Fitting a nanobody to a charged surface of RecG

How does a binder grip small hydrophobic patches surrounded by charge? This site on the ATP-dependent DNA helicase RecG from Georgenia mixes valine-rich strands with arginines and acidic residues. A nanobody must cover the nonpolar surface without leaving polar groups buried and unpaired. All structures and binding outcomes here are computed, not measured.

Target sequence, possibly a single domain: MAEAPSRRRTRVVGVLVAVTYRPSGSPVGLVGRLTDGRTEVDLVWLGRREIPGIAPGRRLVAEGVVYTGGLRPTIFNPAYRLLREDS

Starting nanobody: QVQLVETGGGLVQPGGSLRLSCTASGFFIIVYDMNWVRQAPGKGLEWLSSIDAIEDTLTYADSVKGRFTISRDNAKNTLYLQMNSLQPDDTAVYFCARSGYGIGDNGKPYWGQGTQVTVSS

Structure prediction before any mutation:
């Protein structure tokens, strides 16, 4: 039997609206909430406290497998690139 | 909800100019590919121009290159099409369309209701 189709890697573009850290007690790492203005997805970088340029207001593209079992769709350790700042 | 509203169409003489606007609500246009397409009477859809969400690249169909210019104003969440040197065969309903990678969307395009451009005589 062919194995079940693996979850397709997904590419999303959005604006970061929140960045959350867990500085002690629970080193989940960095969590960025990405939005298109309506829908949100969390980007979670496990084991990292800080990533240069990751801040609210930044536009980025992220790629990875979206997990939907939690409160919000989540991509763990996404491949990502910060995009040009708009002004 | 998600909405695209085109304005700025009308009647214009050959050689004239119009600027179309497309105001988006319910999403940020800067994070989607944004497109202009048109449909002449009795014909299919013709893609005209796009702005890419990732590289901000502007692209144009050969039929309009040099005459039409796509742009956007992200603060107003509005896409524009400046149309110059209009000819009778530019007569059509013009639509803006959202495409590309949506966070909570499976990539289904959204369309406005369109605005009529008529280049007379």
């Amino acid at each position: 039997m062919a194995e079940a189709p693996s979850r397709r890697r997904t590419r999303v573009v959005g604006v970061l609206v929140a960045v959350t850290y867990r500085p002690s007690g629970s080193p989940v790492g960095l969590v960025g909430r990405l939005t298109d203005g309506r829908t949100e997805v969390d980007l979670v970088w496990l084991g990292r406290r800080e990533i240069p340029g990751i801040a609210p207001g930044r536009r980025l593209v992220a790629e990875g497998v979206v997990y939907t079992g939690g409160l919000r769709p989540t991509i763990f350790n996404p491949a990502y690139r910060l995009l040009r700042e708009d002004s | 909800q998600v909405q695209l509203v085109e304005t700025g169409g009308g009647l214009v003489q050959p050689g004239g100019s119009l600027r179309l606007s497309c105001t988006a609500s319910g999403f940020f246009i800067i994070v989607y590919d944004m497109n202009w397409v048109r449909q002449a009477p009795g014909k299919g859809l013709e893609w005209l121009s796009s702005i890419d969400a990732i590289e901000d690249t502007l692209t144009y169909a050969d039929s309009v290159k040099g005459r039409f210019t796509i742009s956007r104003d992200n603060a107003k969440n509005t896409l524009y099409l400046q149309m110059n040197s209009l000819q009778p065969d530019d007569t059509a309903v013009y639509f803006c369309a959202r495409s590309g990678y949506g966070i909570g969307d499976n990539g289904k395009p959204y369309w406005g209701q369109g605005t009529q451009v008529t280049v007379s005589s």

Numbering is sequential along each chain and follows no antibody scheme. Residues belong to the nanobody unless marked as the target's. In the starting model, the first binding loop, CDR1, lies against target Asp36 and Arg59, CDR2 pairs with target Arg59 and Arg81, and CDR3 settles around target Val12 and Val41. Each candidate is built from and compared with the reference, the best design so far.

Ile54Trp + Gly104Leu sends predicted binding sharply downward. In the reference, Ile54 rests on target Val13 and Gly104 grazes target Thr39. Both substitutions add bulk, so crowding is plausible, but the candidate has no reliable modelled placement in which to check.

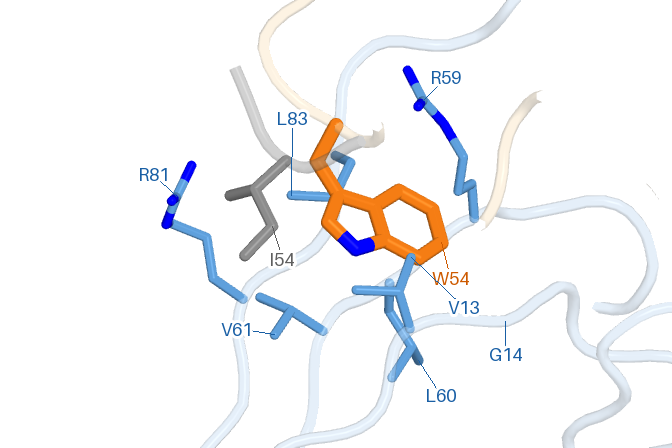
Ile54Trp, overlaid on the reference pose near target Val13 and Arg59, with the old side chain gray, the new one orange and target residues blue. Each close-up shows one of several predicted models, with close polar atoms joined by dashes; the text counts only contacts that most of the models share.

The Tyr32Lys + Asp56Lys candidate is predicted to bind far less tightly than the reference. Tyr32 hydrogen-bonds to target Asp36, and Asp56 forms a salt bridge with target Arg59. The new contacts are uncertain, though lysine at 56 would replace an attraction with a repulsion between positive charges.

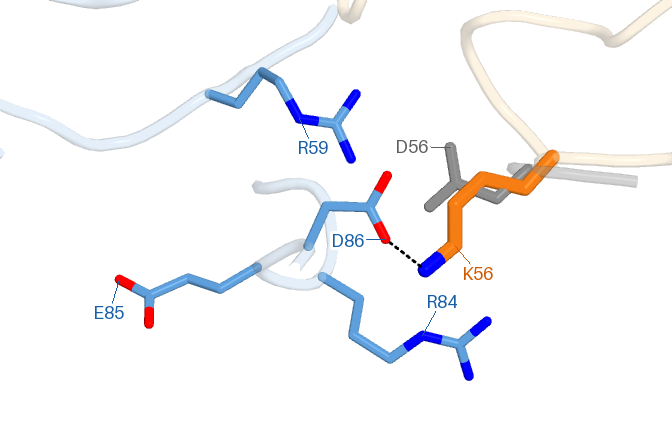
Asp56Lys beside target Arg59, Arg84, Glu85 and Asp86.

The prediction for Ile54Phe + Asp56Glu + Tyr101Val is a large loss. The original residues meet target Val13, Arg59 and Arg11, respectively, and no convincing complex emerges with their replacements. Keeping hydrophobicity at 54 and charge at 56 may not suffice when shapes change, or valine may fall short of the arginine that Tyr101 covers.

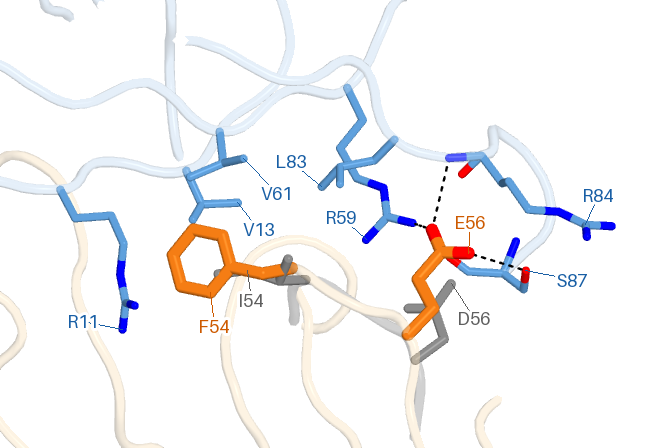
Ile54Phe and Asp56Glu near target Val13, Arg59 and Leu83.

In silico, Val31Leu + Tyr101Glu should lower affinity greatly. Val31 nestles among target Val13, Gly14, Asp36 and Arg59, where a longer leucine may not fit. Glutamate could in principle pair with target Arg11, but it gives up the ring lying against that residue. The model cannot place this candidate well enough to test either idea.

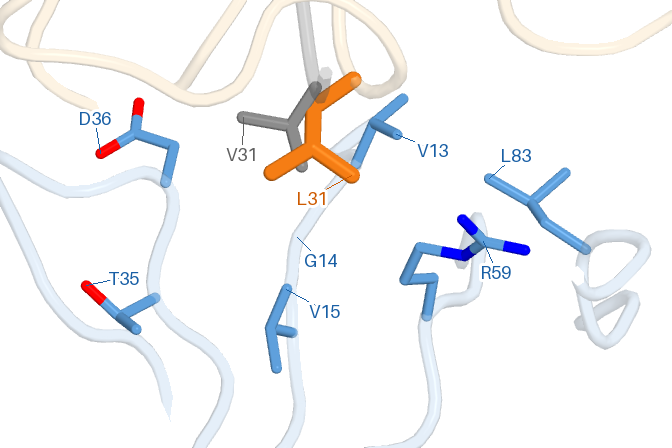
Val31Leu among target Val13, Gly14, Asp36 and Arg59.

With Ile30Ala + Val31Leu + Ile103Leu, computed binding falls steeply, and the binding geometry becomes uncertain. Ile30 leans on target Arg59 and Asp86, next to the enclosed Val31, while Ile103 fills a patch including target Val12, Leu34 and Val41. Alanine removes packing surface and the leucines alter branching, so several close fits may suffer together.

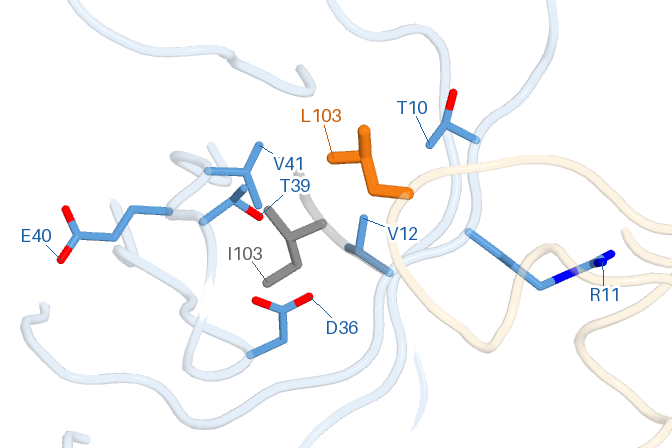
Ile103Leu near target Val12, Asp36, Thr39 and Val41.

Taken as a whole, Phe27Arg + Tyr101Phe + Ile103Met is expected to bind much more weakly. Phe27 only skims target Asp36 and Gly37, whereas Tyr101 lies on target Arg11 and Ile103 occupies the hydrophobic patch. Without a trustworthy structure, the added charge, missing hydroxyl and more flexible methionine all remain possible causes.

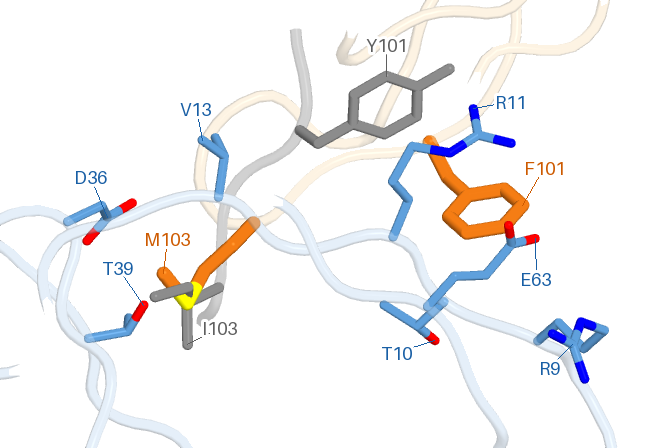
Ile103Met and Tyr101Phe near target Arg11, Val13 and Thr39.

The computed verdict on Val31Leu + Ile103His is a large loss. Both original residues sit closely against the target strands, and the new arrangement is unresolved. Polar histidine seems a poor match for target Val12, Leu34 and Val41. Leucine at 31 again accompanies a loss, though never on its own.

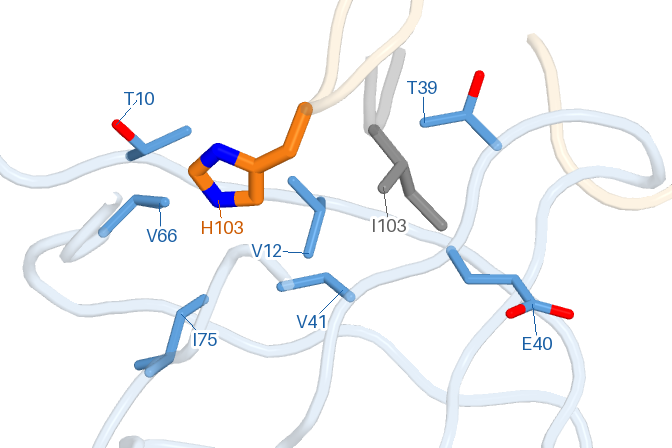
Ile103His, overlaid on the reference pose near target Val12, Thr39 and Val41.

By calculation, Gly26Leu + Asp56Trp should raise affinity, and it becomes the reference. Leu26, like the glycine, only brushes target Gly37 and Arg38. Trp56 trades the salt bridge for packing across target Arg59, Arg84, Glu85 and Asp86. Nearby, Ile54 gains a backbone hydrogen bond to target Arg59, and framework Arg72 no longer sits close to that like charge. Packing is lost between Ile30 and target Asp86, and between Ile54 and target Val13. A broad indole suits the flat ends and aliphatic stems of arginines, making tryptophan the likelier contributor, although neither substitution is tested separately.

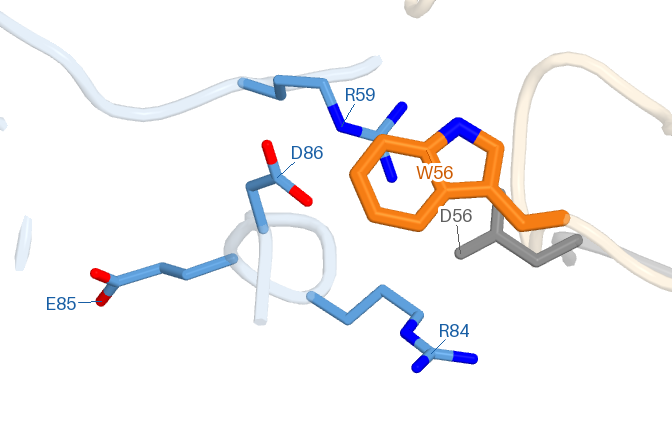
Asp56Trp beside target Arg59, Arg84, Glu85 and Asp86.

Val31Gln + Tyr32His moves predicted binding far downward, leaving no dependable complex. Glutamine brings a longer, polar side chain to the snug site by target Val13 and Gly14. Histidine may also fail to reproduce the packing and hydrogen bond between Tyr32 and target Asp36.

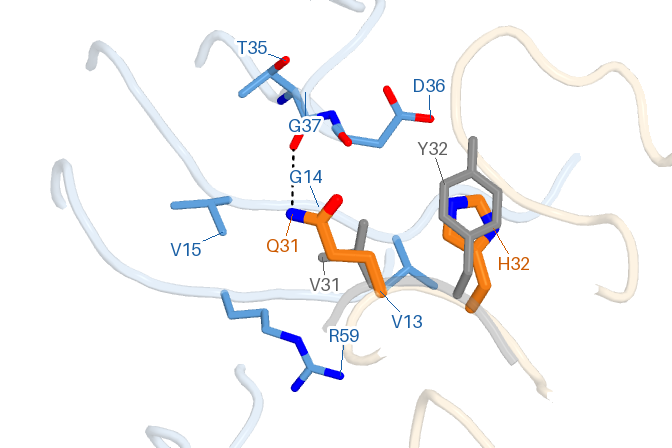
Val31Gln and Tyr32His near target Val13, Gly14 and Asp36.

The Val31Ile + Gly104Ala candidate is modelled as binding far less tightly. Each substitution adds just one carbon, at 31 against target Val13 and Gly14, and at 104 near target Asp36 and Thr39. No clear docking results. Space at 31 may be tight, or the loop may need glycine's backbone freedom at 104.

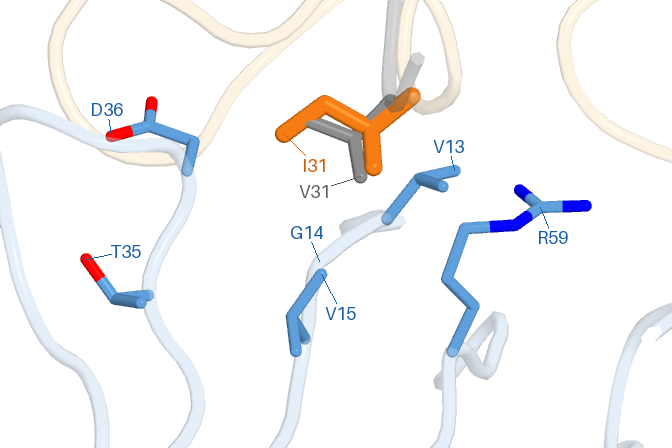
Val31Ile among target Val13, Gly14, Asp36 and Arg59.

For Glu55Asp + Trp56Asp + Gly104Asp, the prediction is a heavy loss. Asp56 forms salt bridges with target Arg59 and Arg84, and Asp104 adds one with target Arg38. However, the shorter Asp55 loses target Arg81, the tryptophan packing and Ile54 backbone bond disappear, and Arg72 again approaches target Arg59. Exposed salt bridges compete with water, which may be why the new ones do not compensate.

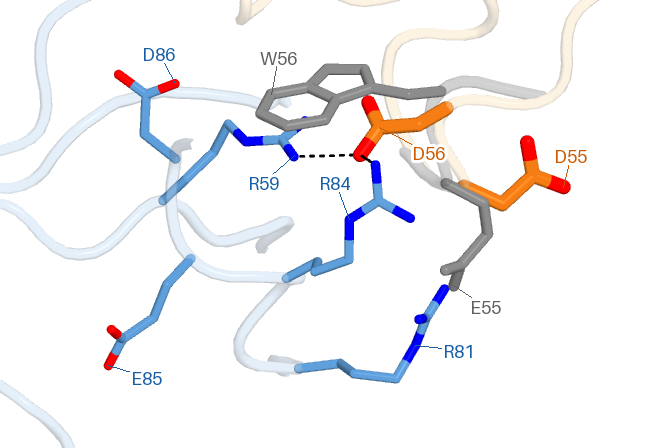
Trp56Asp and Glu55Asp near target Arg59, Arg81 and Arg84.

In silico, Tyr32Phe + Ser99Thr + Asn106Gly should improve affinity, and all three substitutions carry forward. Phe32 loses the hydrogen bond to target Asp36 but still lies against it, while the Ile103 backbone gains a bond to that same residue. Positions 99 and 106 make no lasting target contact before or after. They may help shape CDR3, but the credit cannot be divided.

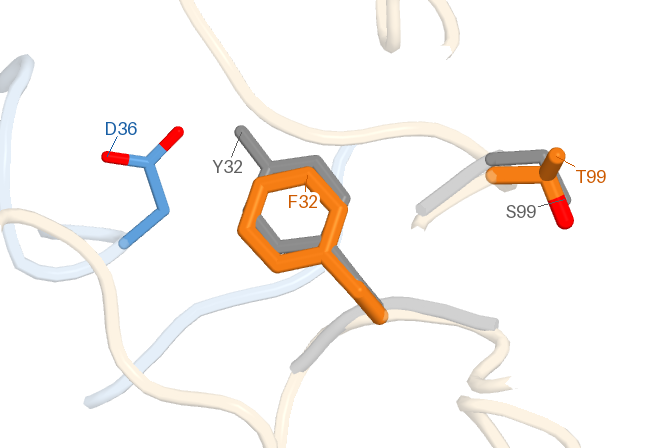
Tyr32Phe and Ser99Thr with target Asp36.

Phe28Tyr + Gly102Ser + Tyr110Phe shifts computed binding downward. Tyr28 keeps the backbone bond to target Asp36 and the packing there and on target Gly37. Ser102 loses faint contacts with target Arg11, Val12 and Val13, and Phe110 loses one with target Arg38. These small differences do not clearly explain the decline.

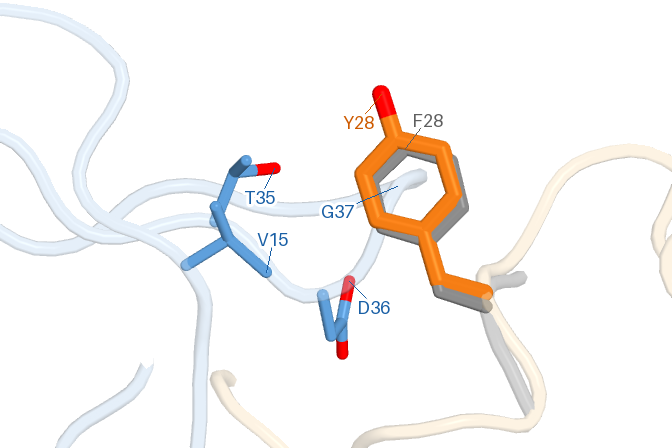
Phe28Tyr near target Val15, Asp36 and Gly37.

Taken together, Trp56Asp + Leu58Ile + Gly102Phe is expected to bind far more weakly. Phe102 goes well beyond glycine's light touch, covering the patch around target Val12, Leu34 and Val41 that Ile103 occupies in the reference. Ile103 now reaches target Val66 and Tyr101 leaves target Arg11, suggesting a displaced loop. Asp56 pairs with target Arg84, but the tryptophan packing is gone, as are Ile54's contacts with target Arg59 and Leu83. Position 58 stays off the interface. New contacts at one residue can evidently accompany a poorer predicted fit overall.

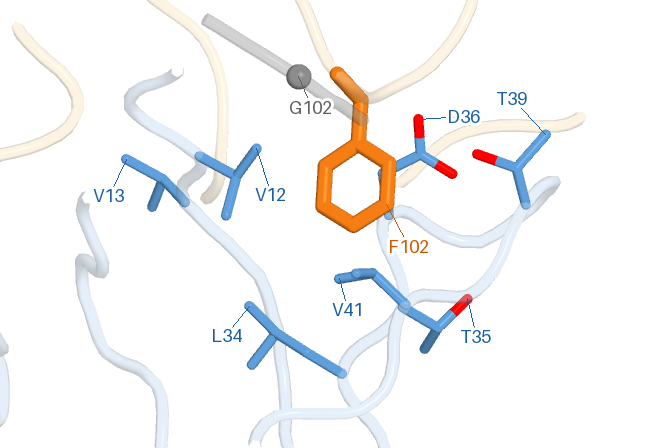
Gly102Phe among target Val12, Leu34, Asp36 and Val41.

The computed call for Leu26Gln + Phe27Gln is a large loss, with no settled binding geometry. The original residues only graze the target loop from Asp36 to Arg38, so direct contacts explain little. Phe27 might instead support the shape of CDR1.

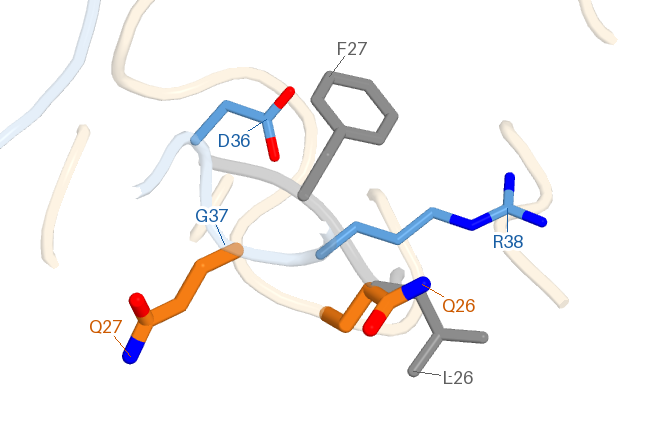
Phe27Gln and Leu26Gln, overlaid on the reference pose near target Asp36, Gly37 and Arg38.

According to the modelling, Trp56Glu + Gly102Ile should cut affinity sharply. Glutamate lacks the broad face that Trp56 lays over target Arg59 and Arg84, and isoleucine adds bulk where Gly102 approaches target Val13. Either could matter, but the candidate's own contacts cannot be assigned.

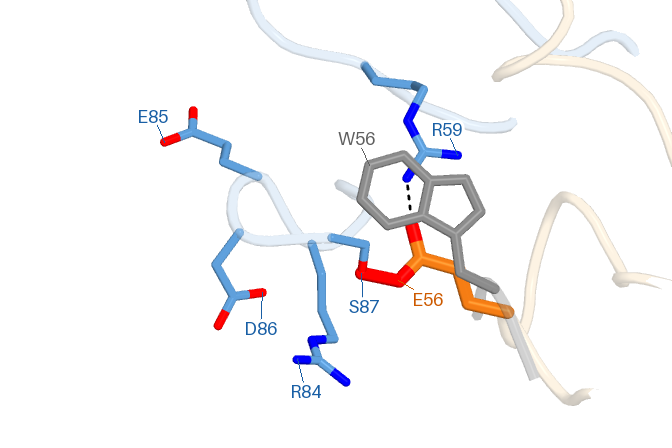
Trp56Glu beside target Arg59, Arg84, Glu85 and Asp86.

Leu26His + Asp105Gly moves predicted binding upward and becomes the reference. His26 brushes target Gly37 and Arg38 much as leucine does, and Gly105 gives up aspartate's slight contact with target Arg38. The contacts at these positions do not account for the gain, though another glycine might let CDR3 settle more easily.

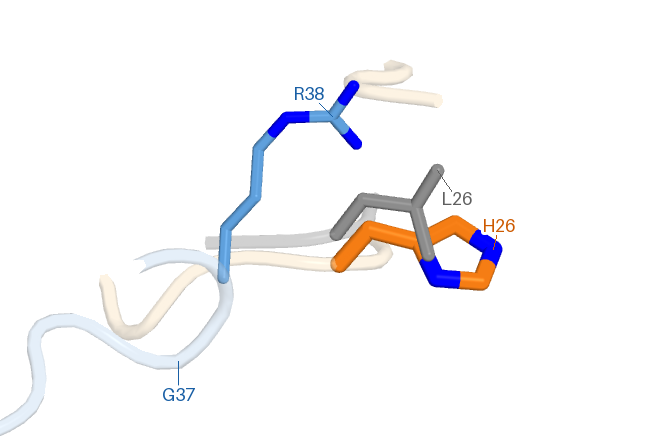
Leu26His beside target Gly37 and Arg38.

The Phe28Arg + Glu55Gln + Gly102Ile candidate is predicted to bind much less tightly and finds no reliable placement. In the current reference, Phe28 covers target Asp36 and Gly37, Glu55 pairs with target Arg81 and makes a backbone bond to target Arg84, and Gly102 bonds backbone to backbone with target Val13. Losing the ring, neutralizing the acid and crowding that close approach could each contribute.

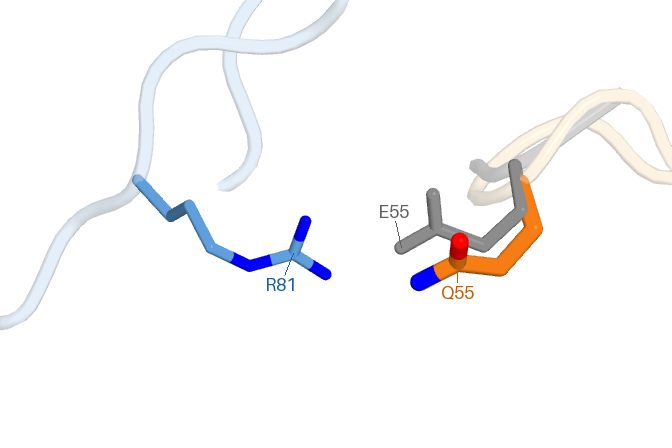
Glu55Gln, overlaid on the reference pose beside target Arg81.

The prediction for Ile54Phe + Trp56Met is a large loss. Ile54 fits between target Val13 and Leu83, while Trp56 spans target Arg59 and the loop from Arg84 to Asp86. The replacements yield no credible complex despite being hydrophobic, which suggests that shape matters in this part of CDR2.

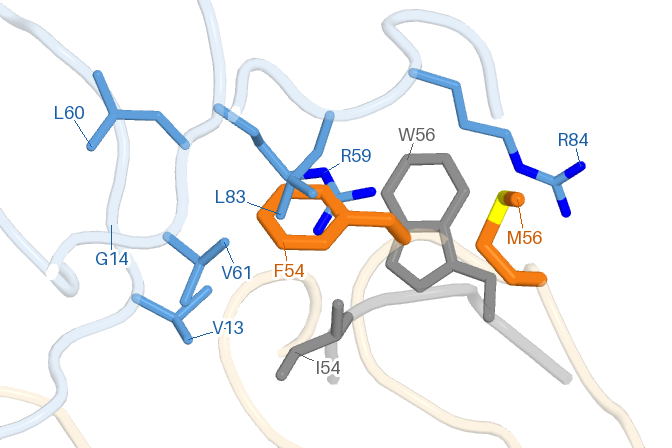
Ile54Phe and Trp56Met, overlaid on the reference pose near target Val13, Arg59 and Leu83.

The best design overall carries Gly26His + Tyr32Phe + Asp56Trp + Ser99Thr + Asp105Gly + Asn106Gly. It is predicted to bind far better than the starting nanobody, and its interface is modelled with confidence.

Final sequence: QVQLVETGGGLVQPGGSLRLSCTASHFFIIVFDMNWVRQAPGKGLEWLSSIDAIEWTLTYADSVKGRFTISRDNAKNTLYLQMNSLQPDDTAVYFCARTGYGIGGGGKPYWGQGTQVTVSS

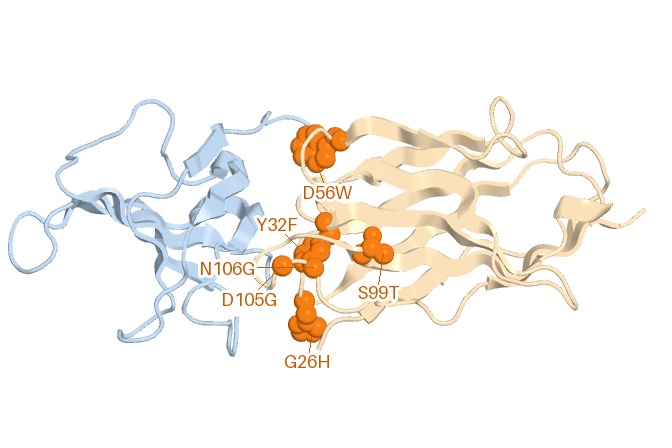
The final complex, with the target pale blue, the nanobody pale orange and side chains that differ from the start as orange spheres.

The predictions favor close packing supported by backbone hydrogen bonds to target Val13, Asp36 and Arg59. In CDR1, that means aromatic rings at 28 and 32 against target Asp36, Ile30 on target Val15 and Arg59, and a compact valine at 31. The hydroxyl at 32 appears dispensable. In CDR2, they favor isoleucine at 54, a glutamate at 55 long enough to reach target Arg81, and a broad tryptophan at 56. In CDR3, they favor Tyr101 against target Arg11 and Ile103 in the hydrophobic patch, flanked by glycines at 102 and 104. Further glycines at 105 and 106 accompany gains.

The predictions disfavor enlarging 31, 54, 102 or 104, replacing Phe27 or Ile103, and trading the tryptophan's packing for salt bridges simply because the target offers arginines. Since every candidate combines substitutions, these preferences are inferred from groups of changes, and no single position's contribution is established.